# Reshaping a nanobody interface on an Imm1 family immunity protein

Target, Imm1 family immunity protein from Prauserella: MVALDAWYDHDGPTRVTTAAELDAVLDTVAAMSGPTLVAFNAADDPASAGLLNVGLDAERGVGVVHHAGRGRGYFSLGEASNVDTMLYYYMGSDTEFPPQSEIPVADVRRAAHEYFVNGALPASVIRWQRDERSTV

Starting nanobody, numbered sequentially along the chain: QVQLVESGGGLVQAGGSLRLSCAASGFTNPILKMYWYRQAPGKEREWVAAITAGTGKTEYADSVKGRFTISRDNAKNTVYLQMNSLKPEDTAVYYCYVLSLRFYWGQGTQVTVSA

Every structure and every effect on binding described here is computed, read from how a structure prediction model scores the interface, and none is measured.

## 1. p.Pro30Val with p.Leu99Pro

What happens when the starting nanobody, the best design so far, takes p.Pro30Val in CDR1 and p.Leu99Pro in CDR3?

The variant ranks far lower, and the starting design stands. Pro30 rests against the target's Tyr90 and Met91, while Leu99 sits against Trp7 and Leu51. With both substitutions, the model no longer places either residue reliably. Proline restricts the backbone, so it may disturb CDR3, but the pair leaves the blame unassigned.

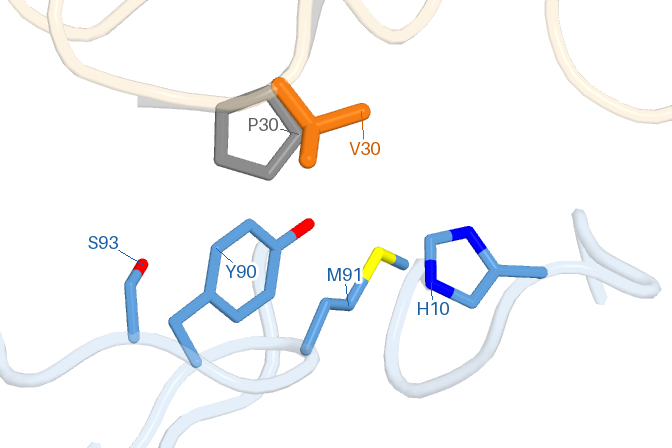
Close-up of p.Pro30Val near target residues His10, Tyr90, Met91 and Ser93, laid onto the earlier design's pose, with the old side chain gray, the new one orange and the target blue. Each close-up shows one of several predicted models, with close polar atoms joined by dashes; the discussion ignores those that don't recur across predictions.

## 2. p.Tyr97Phe with p.Leu101Gln

Can CDR3 accept p.Tyr97Phe and p.Leu101Gln together?

This variant also ranks far lower than the best design so far, which is kept. Tyr97 touches the target's Pro46 and Ala47 and hydrogen-bonds to the backbone of Pro46; Phe97 keeps the touch but loses the bond. Residue 101 keeps its own backbone hydrogen bond to Asn53, yet Gln101 retains side-chain contact only with Thr95, giving up Asn53 and Tyr90. A polar side chain probably suits Tyr90 less well than leucine, though the two changes are not separated.

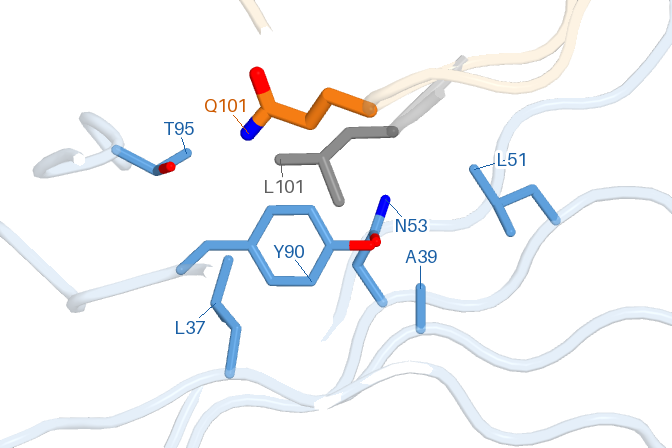
Close-up of p.Leu101Gln with target residues Leu37, Ala39, Leu51, Asn53, Tyr90 and Thr95.

## 3. p.Thr55Tyr with p.Leu101Pro

How does the design respond to p.Thr55Tyr in CDR2 and p.Leu101Pro in CDR3?

It ranks lower, so nothing is carried forward. Thr55 only grazes the target's Asp11 and Gly12, and Tyr55 finds no lasting partner. Pro101 keeps the backbone hydrogen bond to Asn53 and the contact with Tyr90, but not the side-chain contacts with Asn53 and Thr95. Proline's smaller side chain may fill this site less fully. The whole pose also changes, which blurs any residue-by-residue account.

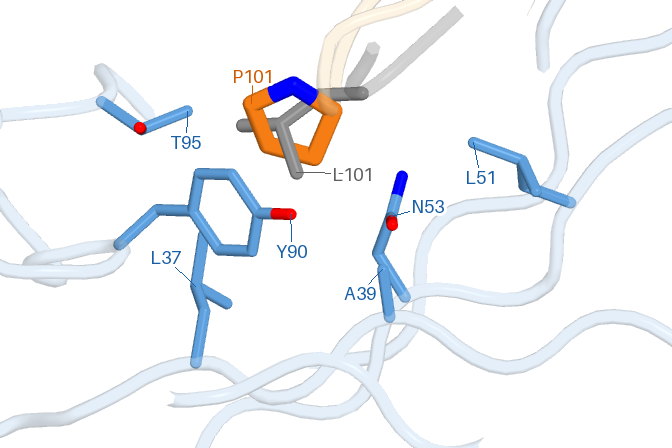
Close-up of p.Leu101Pro with target residues Leu37, Ala39, Leu51, Asn53, Tyr90 and Thr95.

## 4. p.Lys33Asn with p.Tyr97Ile

What if p.Lys33Asn in CDR1 is joined by p.Tyr97Ile in CDR3?

Far lower is the ranking, and the starting design remains the best. Lys33 lies along the target's Trp7, and Tyr97 holds Pro46 and Ala47, with a hydrogen bond to the Pro46 backbone. Neither replacement is placed with confidence. Isoleucine has no side-chain group for that hydrogen bond, a likely handicap, but Asn33 could be equally responsible.

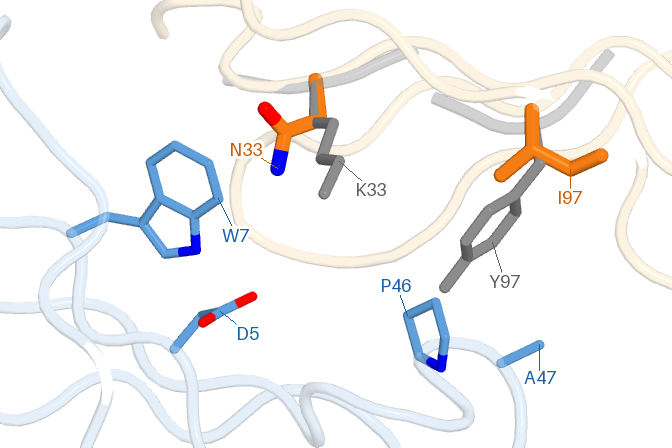
Close-up of p.Lys33Asn and p.Tyr97Ile near target residues Asp5, Trp7, Pro46 and Ala47, laid onto the earlier design's pose.

## 5. p.Leu32Gln with p.Phe103Glu

Two hydrophobic residues become polar: where do p.Leu32Gln in CDR1 and p.Phe103Glu in CDR3 leave the design?

The variant ranks higher and becomes the best design so far. Gln32 keeps Trp7 but leaves Tyr90 and Met91. Glu103 gives up Leu51, stays against Ala68 and Gly69, and its side chain hydrogen-bonds to the target backbone at Gly69, Arg70 and Gly71. Phenylalanine cannot make such bonds, which may explain part of the gain. The pose shifts, and Tyr97 loses its bond to Pro46, so that bond is not indispensable. The pair's shares remain unknown.

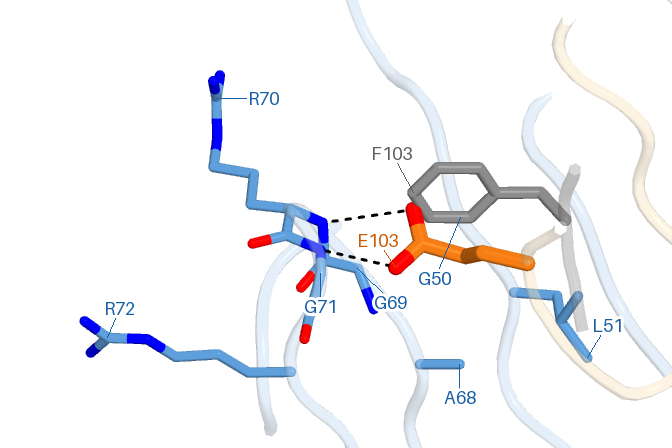
Close-up of p.Phe103Glu with target residues Gly50, Leu51, Ala68, Gly69, Arg70, Gly71 and Arg72.

## 6. p.Tyr35Val

Does p.Tyr35Val, a single substitution in CDR1, matter?

It ranks higher, and Val35 is carried forward. In the shifted pose Tyr35 has only a glancing contact with the target's Asn41, and Val35 has no steady one. The gains lie elsewhere: Gln32 now hydrogen-bonds to Tyr90, and Glu103 also touches Gly50. A smaller side chain at 35 may let its neighbours settle closer to the target.

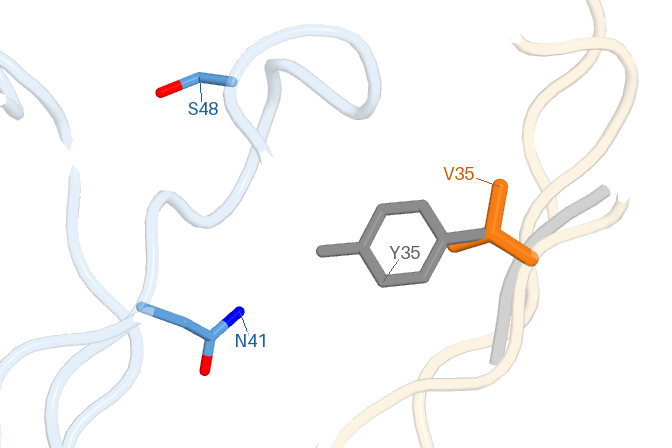
Close-up of p.Tyr35Val with target residues Asn41 and Ser48.

## 7. p.Gly54Ser with p.Arg102Thr

What do p.Gly54Ser in CDR2 and p.Arg102Thr in CDR3 do together?

They send the variant far lower, and the best design so far is unchanged. Ser54 gains a hydrogen bond to the target's Asp5. Arg102 lay against Arg133, another positive charge, while Thr102 merely skims Leu51, His66 and Ala68. Gln32 trades Tyr90 for Asn41, Leu101 gains Asn53, and in CDR2 Thr52 leaves Trp7 and Thr55 leaves Pro13. These contacts do not show which substitution does the harm.

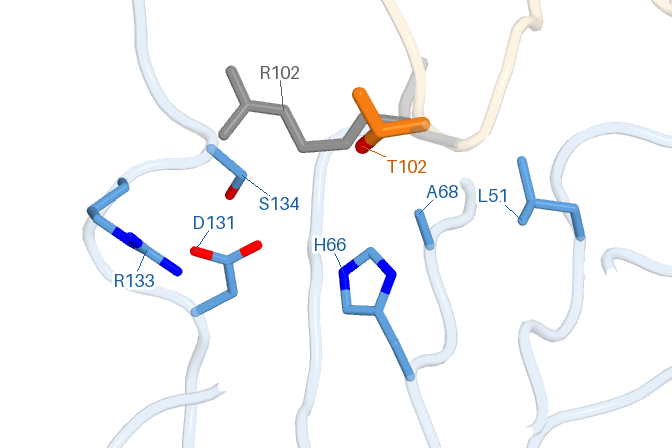
Close-up of p.Arg102Thr with target residues Leu51, His66, Ala68, Asp131, Arg133 and Ser134.

## 8. p.Gly54Ser

And p.Gly54Ser in CDR2 with no companion?

Alone, it still ranks far lower, so glycine stays. Ser54 again hydrogen-bonds to the target's Asp5, and Lys33 gains a bond to the backbone of Pro46. Against that, Thr52 loses Trp7, Trp47 loses Pro46 and Gln32 loses its bond to Tyr90. Glycine has no side chain, so adding even a small one may displace CDR2; the new bonds do not make up for it.

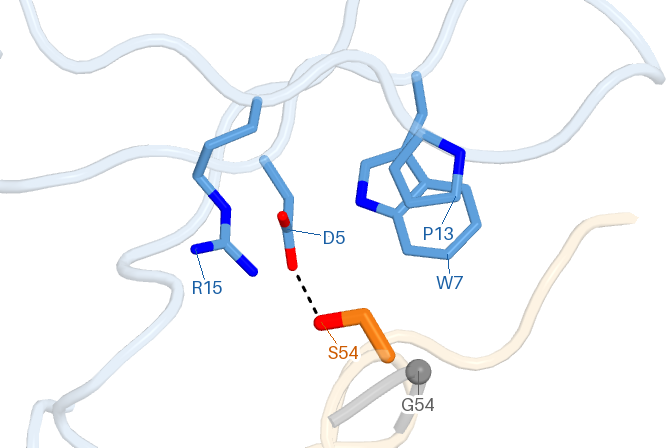
Close-up of p.Gly54Ser with target residues Asp5, Trp7, Pro13 and Arg15, the old binder laid onto the new pose.

## 9. p.Pro30Asp

Is there anything to gain from p.Pro30Asp at the edge of CDR1?

The variant ranks level with the best design so far and is not carried forward. Asp30 keeps Pro30's contact with the target's Met91 and adds a hydrogen bond to His10. Why that extra bond brings no predicted advantage is not evident from the contacts.

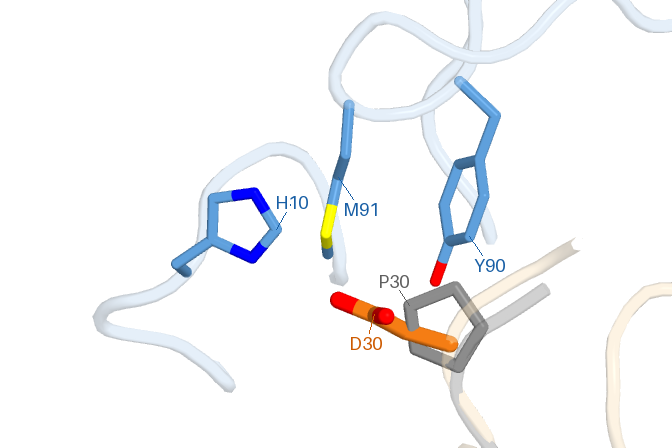
Close-up of p.Pro30Asp with target residues His10, Tyr90 and Met91.

## 10. p.Gln32Thr with p.Leu99Tyr

How well do p.Gln32Thr in CDR1 and p.Leu99Tyr in CDR3 fit?

Poorly, by the prediction: the variant ranks far lower. Thr32 still meets the target's Trp7 but lacks the hydrogen bond to Tyr90. Tyr99 keeps Asn41 and Leu51 and loses Gly50. Lys33 gains a salt bridge with Asp5, yet Trp47 comes away from Pro46 and Ala47. Tyrosine's bulk may strain the fit around 99, although Thr32 could contribute as much.

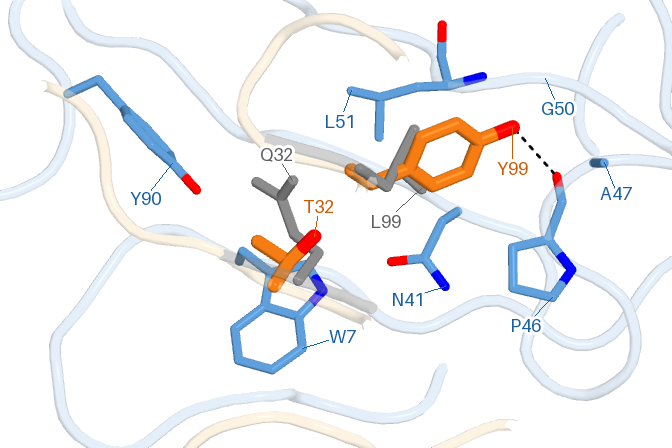
Close-up of p.Gln32Thr and p.Leu99Tyr with target residues Trp7, Asn41, Pro46, Ala47, Gly50, Leu51 and Tyr90.

## 11. p.Arg102Leu

Arg102 in CDR3 sits beside the target's Arg133, so does the uncharged p.Arg102Leu help?

No: it ranks lower, and arginine stays. The like charges are gone, but so is the firm contact with Arg133. Leu102 only brushes Leu51, His66, Asp131 and Arg133. A hydrophobic side chain with no firm partner is probably a poor exchange here.

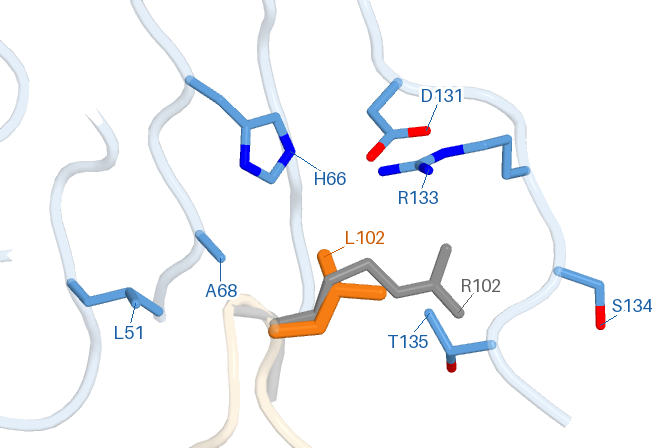
Close-up of p.Arg102Leu with target residues Leu51, His66, Ala68, Asp131, Arg133, Ser134 and Thr135.

## 12. p.Arg102Asp with p.Glu103Asp

What if CDR3 carries neighbouring acids, through p.Arg102Asp and p.Glu103Asp?

The result ranks lower than the best design so far, which stays in place. Asp102 forms a salt bridge with the target's Arg133 but also lies near Asp131, a like charge. Asp103 keeps hydrogen bonds to the backbone of Arg70 and Gly71, losing the one to Gly69 and the contacts with Gly50 and Ala68. Aspartate is shorter than glutamate, so reduced reach at 103 may count, but the pair cannot confirm it.

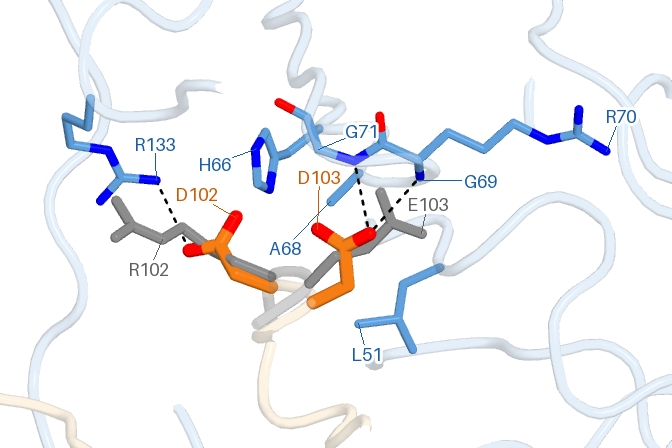
Close-up of p.Arg102Asp and p.Glu103Asp with target residues Leu51, His66, Ala68, Gly69, Arg70, Gly71 and Arg133.

## 13. p.Ala53Arg with p.Glu103Gln

Does the design tolerate p.Ala53Arg in CDR2 alongside p.Glu103Gln in CDR3?

It ranks lower, and neither substitution is kept. Ala53 had slight contact with the target's Trp7 and Pro13; Arg53 has nothing steady. Gln103 passes lightly over the same region without Glu103's hydrogen bonds to Gly69, Arg70 and Gly71. Lys57 also loses its salt bridge with Asp44. Glutamine resembles glutamate in size but lacks its charge, which may weaken its hold, with Arg53 a possible accomplice.

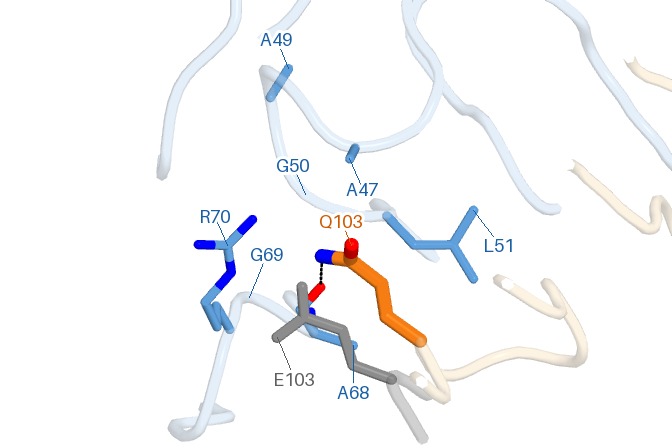
Close-up of p.Glu103Gln with target residues Ala47, Ala49, Gly50, Leu51, Ala68, Gly69 and Arg70.

## 14. p.Lys33Ser with p.Leu99Gln

What becomes of the interface with p.Lys33Ser in CDR1 and p.Leu99Gln in CDR3?

The variant ranks far lower. Lys33 hydrogen-bonds to the backbone of the target's Ala42, whereas Ser33 just grazes Asn41 and Pro46. Gln99 holds on to Leu51 but not Asn41 or Gly50. Thr52 also loses Trp7, and Trp47 loses Pro46. Serine is probably too short to replace lysine's reach, though Gln99 may share the blame.

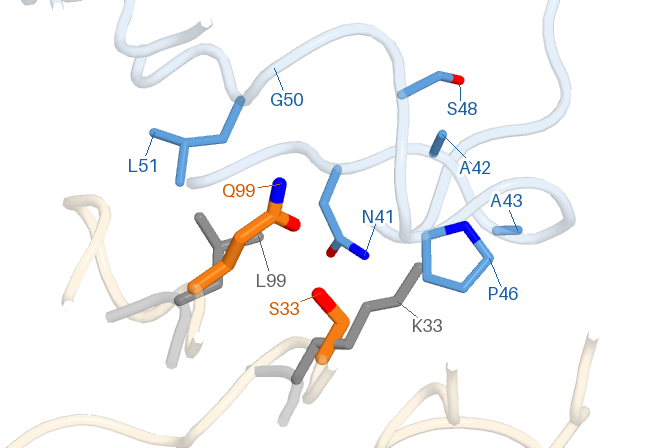
Close-up of p.Lys33Ser and p.Leu99Gln with target residues Asn41, Ala42, Ala43, Pro46, Ser48, Gly50 and Leu51.

## 15. p.Glu103Leu

Can a hydrophobic residue serve at 103 in CDR3, as in p.Glu103Leu?

It ranks about the same as the best design so far, and glutamate is retained. Leu103 gives up the side-chain hydrogen bonds to Gly69, Arg70 and Gly71, but rests against the target's Ala47, Leu51, Gly69 and Arg70, and its backbone bonds to Thr135. Lys33 gains a salt bridge with Asp5, while Gln32 loses Tyr90. Hydrophobic contact may roughly offset the lost polar bonds.

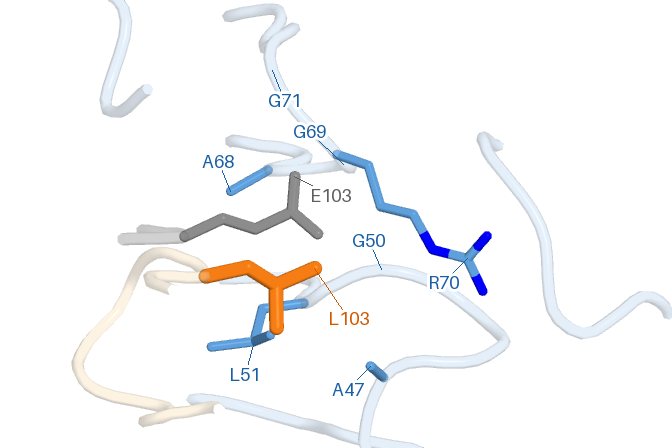
Close-up of p.Glu103Leu with target residues Ala47, Gly50, Leu51, Ala68, Gly69, Arg70 and Gly71.

## 16. p.Glu103Tyr

And an aromatic ring at the same place, p.Glu103Tyr?

This one ranks far lower. Tyr103 hydrogen-bonds to the backbone of the target's Pro46 and touches Ala47, Gly50, Gly69 and Arg70, but the three bonds from Glu103 are gone. Farther off, Thr55 loses Pro13 and Lys57 loses its salt bridge with Asp44. The ring's bulk may push the binder out of its favoured placement.

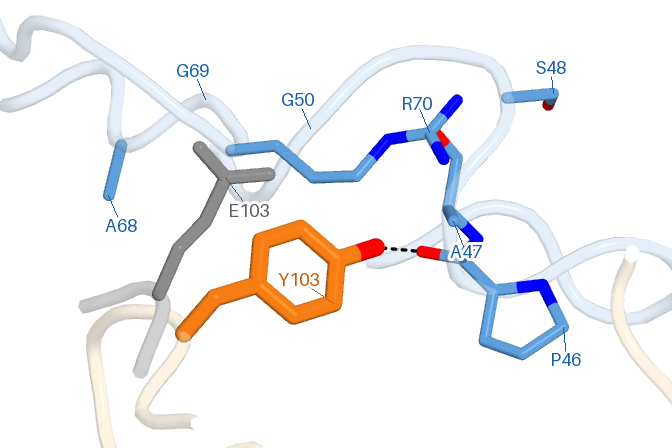
Close-up of p.Glu103Tyr with target residues Pro46, Ala47, Ser48, Gly50, Ala68, Gly69 and Arg70.

## 17. p.Ala50Ser with p.Thr55Ile

How do the small CDR2 changes p.Ala50Ser and p.Thr55Ile fare?

The variant ranks lower, leaving the best design so far as it was. Ala50 fits against the target's Pro46, and Ser50 makes only slight contact there and with Asp44. Ile55 likewise loosens Thr55's contact with Pro13. Lys33 gains a salt bridge with Asp5, but Pro30 loses Met91 and Trp47 loses Pro46. The more polar serine may suit Pro46 less well, although Ile55 is not ruled out.

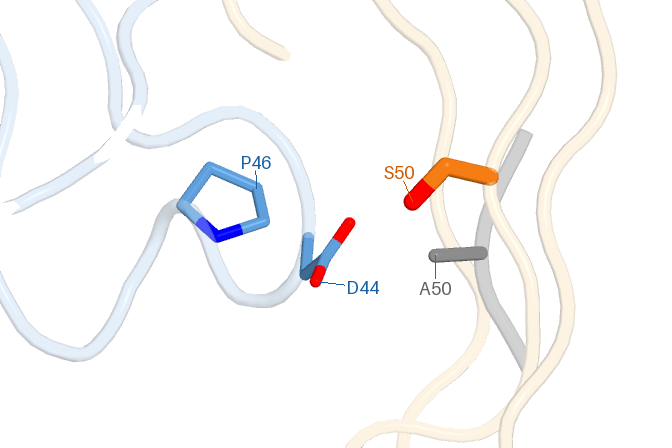
Close-up of p.Ala50Ser with target residues Asp44 and Pro46.

## 18. p.Leu99Ala with p.Arg102Thr

What follows from trimming two CDR3 side chains, with p.Leu99Ala and p.Arg102Thr?

The variant ranks higher, and both substitutions are carried forward. Ala99 keeps the target's Leu51 while releasing Asn41 and Gly50; Thr102 has only light contact with Leu51 and Ala68. Lys33 gains a salt bridge with Asp5 and a hydrogen bond to the backbone of Ala43, and Gln32 exchanges Tyr90 for Asn41. Smaller CDR3 side chains may let the binder resettle so that Lys33 reaches these partners, but the two contributions are not separated.

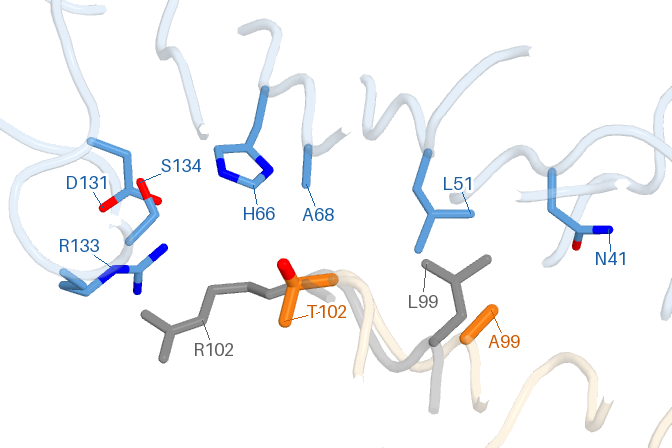
Close-up of p.Leu99Ala and p.Arg102Thr with target residues Asn41, Leu51, His66, Ala68, Asp131, Arg133 and Ser134.

## The best design overall

This last variant is the best overall and ranks far higher than the starting design. It carries p.Leu32Gln, p.Tyr35Val, p.Leu99Ala, p.Arg102Thr and p.Phe103Glu.

Final nanobody: QVQLVESGGGLVQAGGSLRLSCAASGFTNPIQKMVWYRQAPGKEREWVAAITAGTGKTEYADSVKGRFTISRDNAKNTVYLQMNSLKPEDTAVYYCYVASLTEYWGQGTQVTVSA

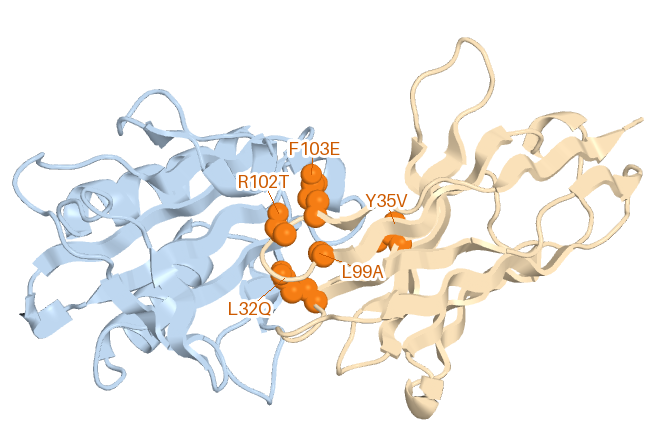
The whole final complex, with the target pale blue, the binder pale orange and the side chains that differ from the start shown as orange spheres.

## What this target wants from a binder

The predictions favor a binder that covers the target's Pro46 and Ala47 with Tyr97, Tyr37 and Trp105, and keeps a lysine at 33 to reach Asp5 and the nearby backbone. Replacements at 97 and 33 all rank far lower, but always in pairs, so their individual weight is uncertain.

At 103, glutamate is favored for hydrogen bonds to the backbone around Arg70. Leucine ranks level, tyrosine alone far lower, and aspartate and glutamine lower in pairs. Leucine looks preferable at 101, where glutamine and proline appear only in losing pairs. At 99, a small hydrophobic residue seems best: alanine arrives in a winning pair, while proline, tyrosine and glutamine come in pairs that rank far lower.

The clearest warning is at 54, where serine alone is enough to rank far lower despite its new hydrogen bond, so glycine is favored. At 35, valine is better than tyrosine. Position 30 tolerates aspartate without gain. At 102, leucine alone ranks lower, and threonine succeeds only beside Ala99. The general lesson is to judge the whole predicted interface, because a new hydrogen bond or salt bridge can accompany a worse design.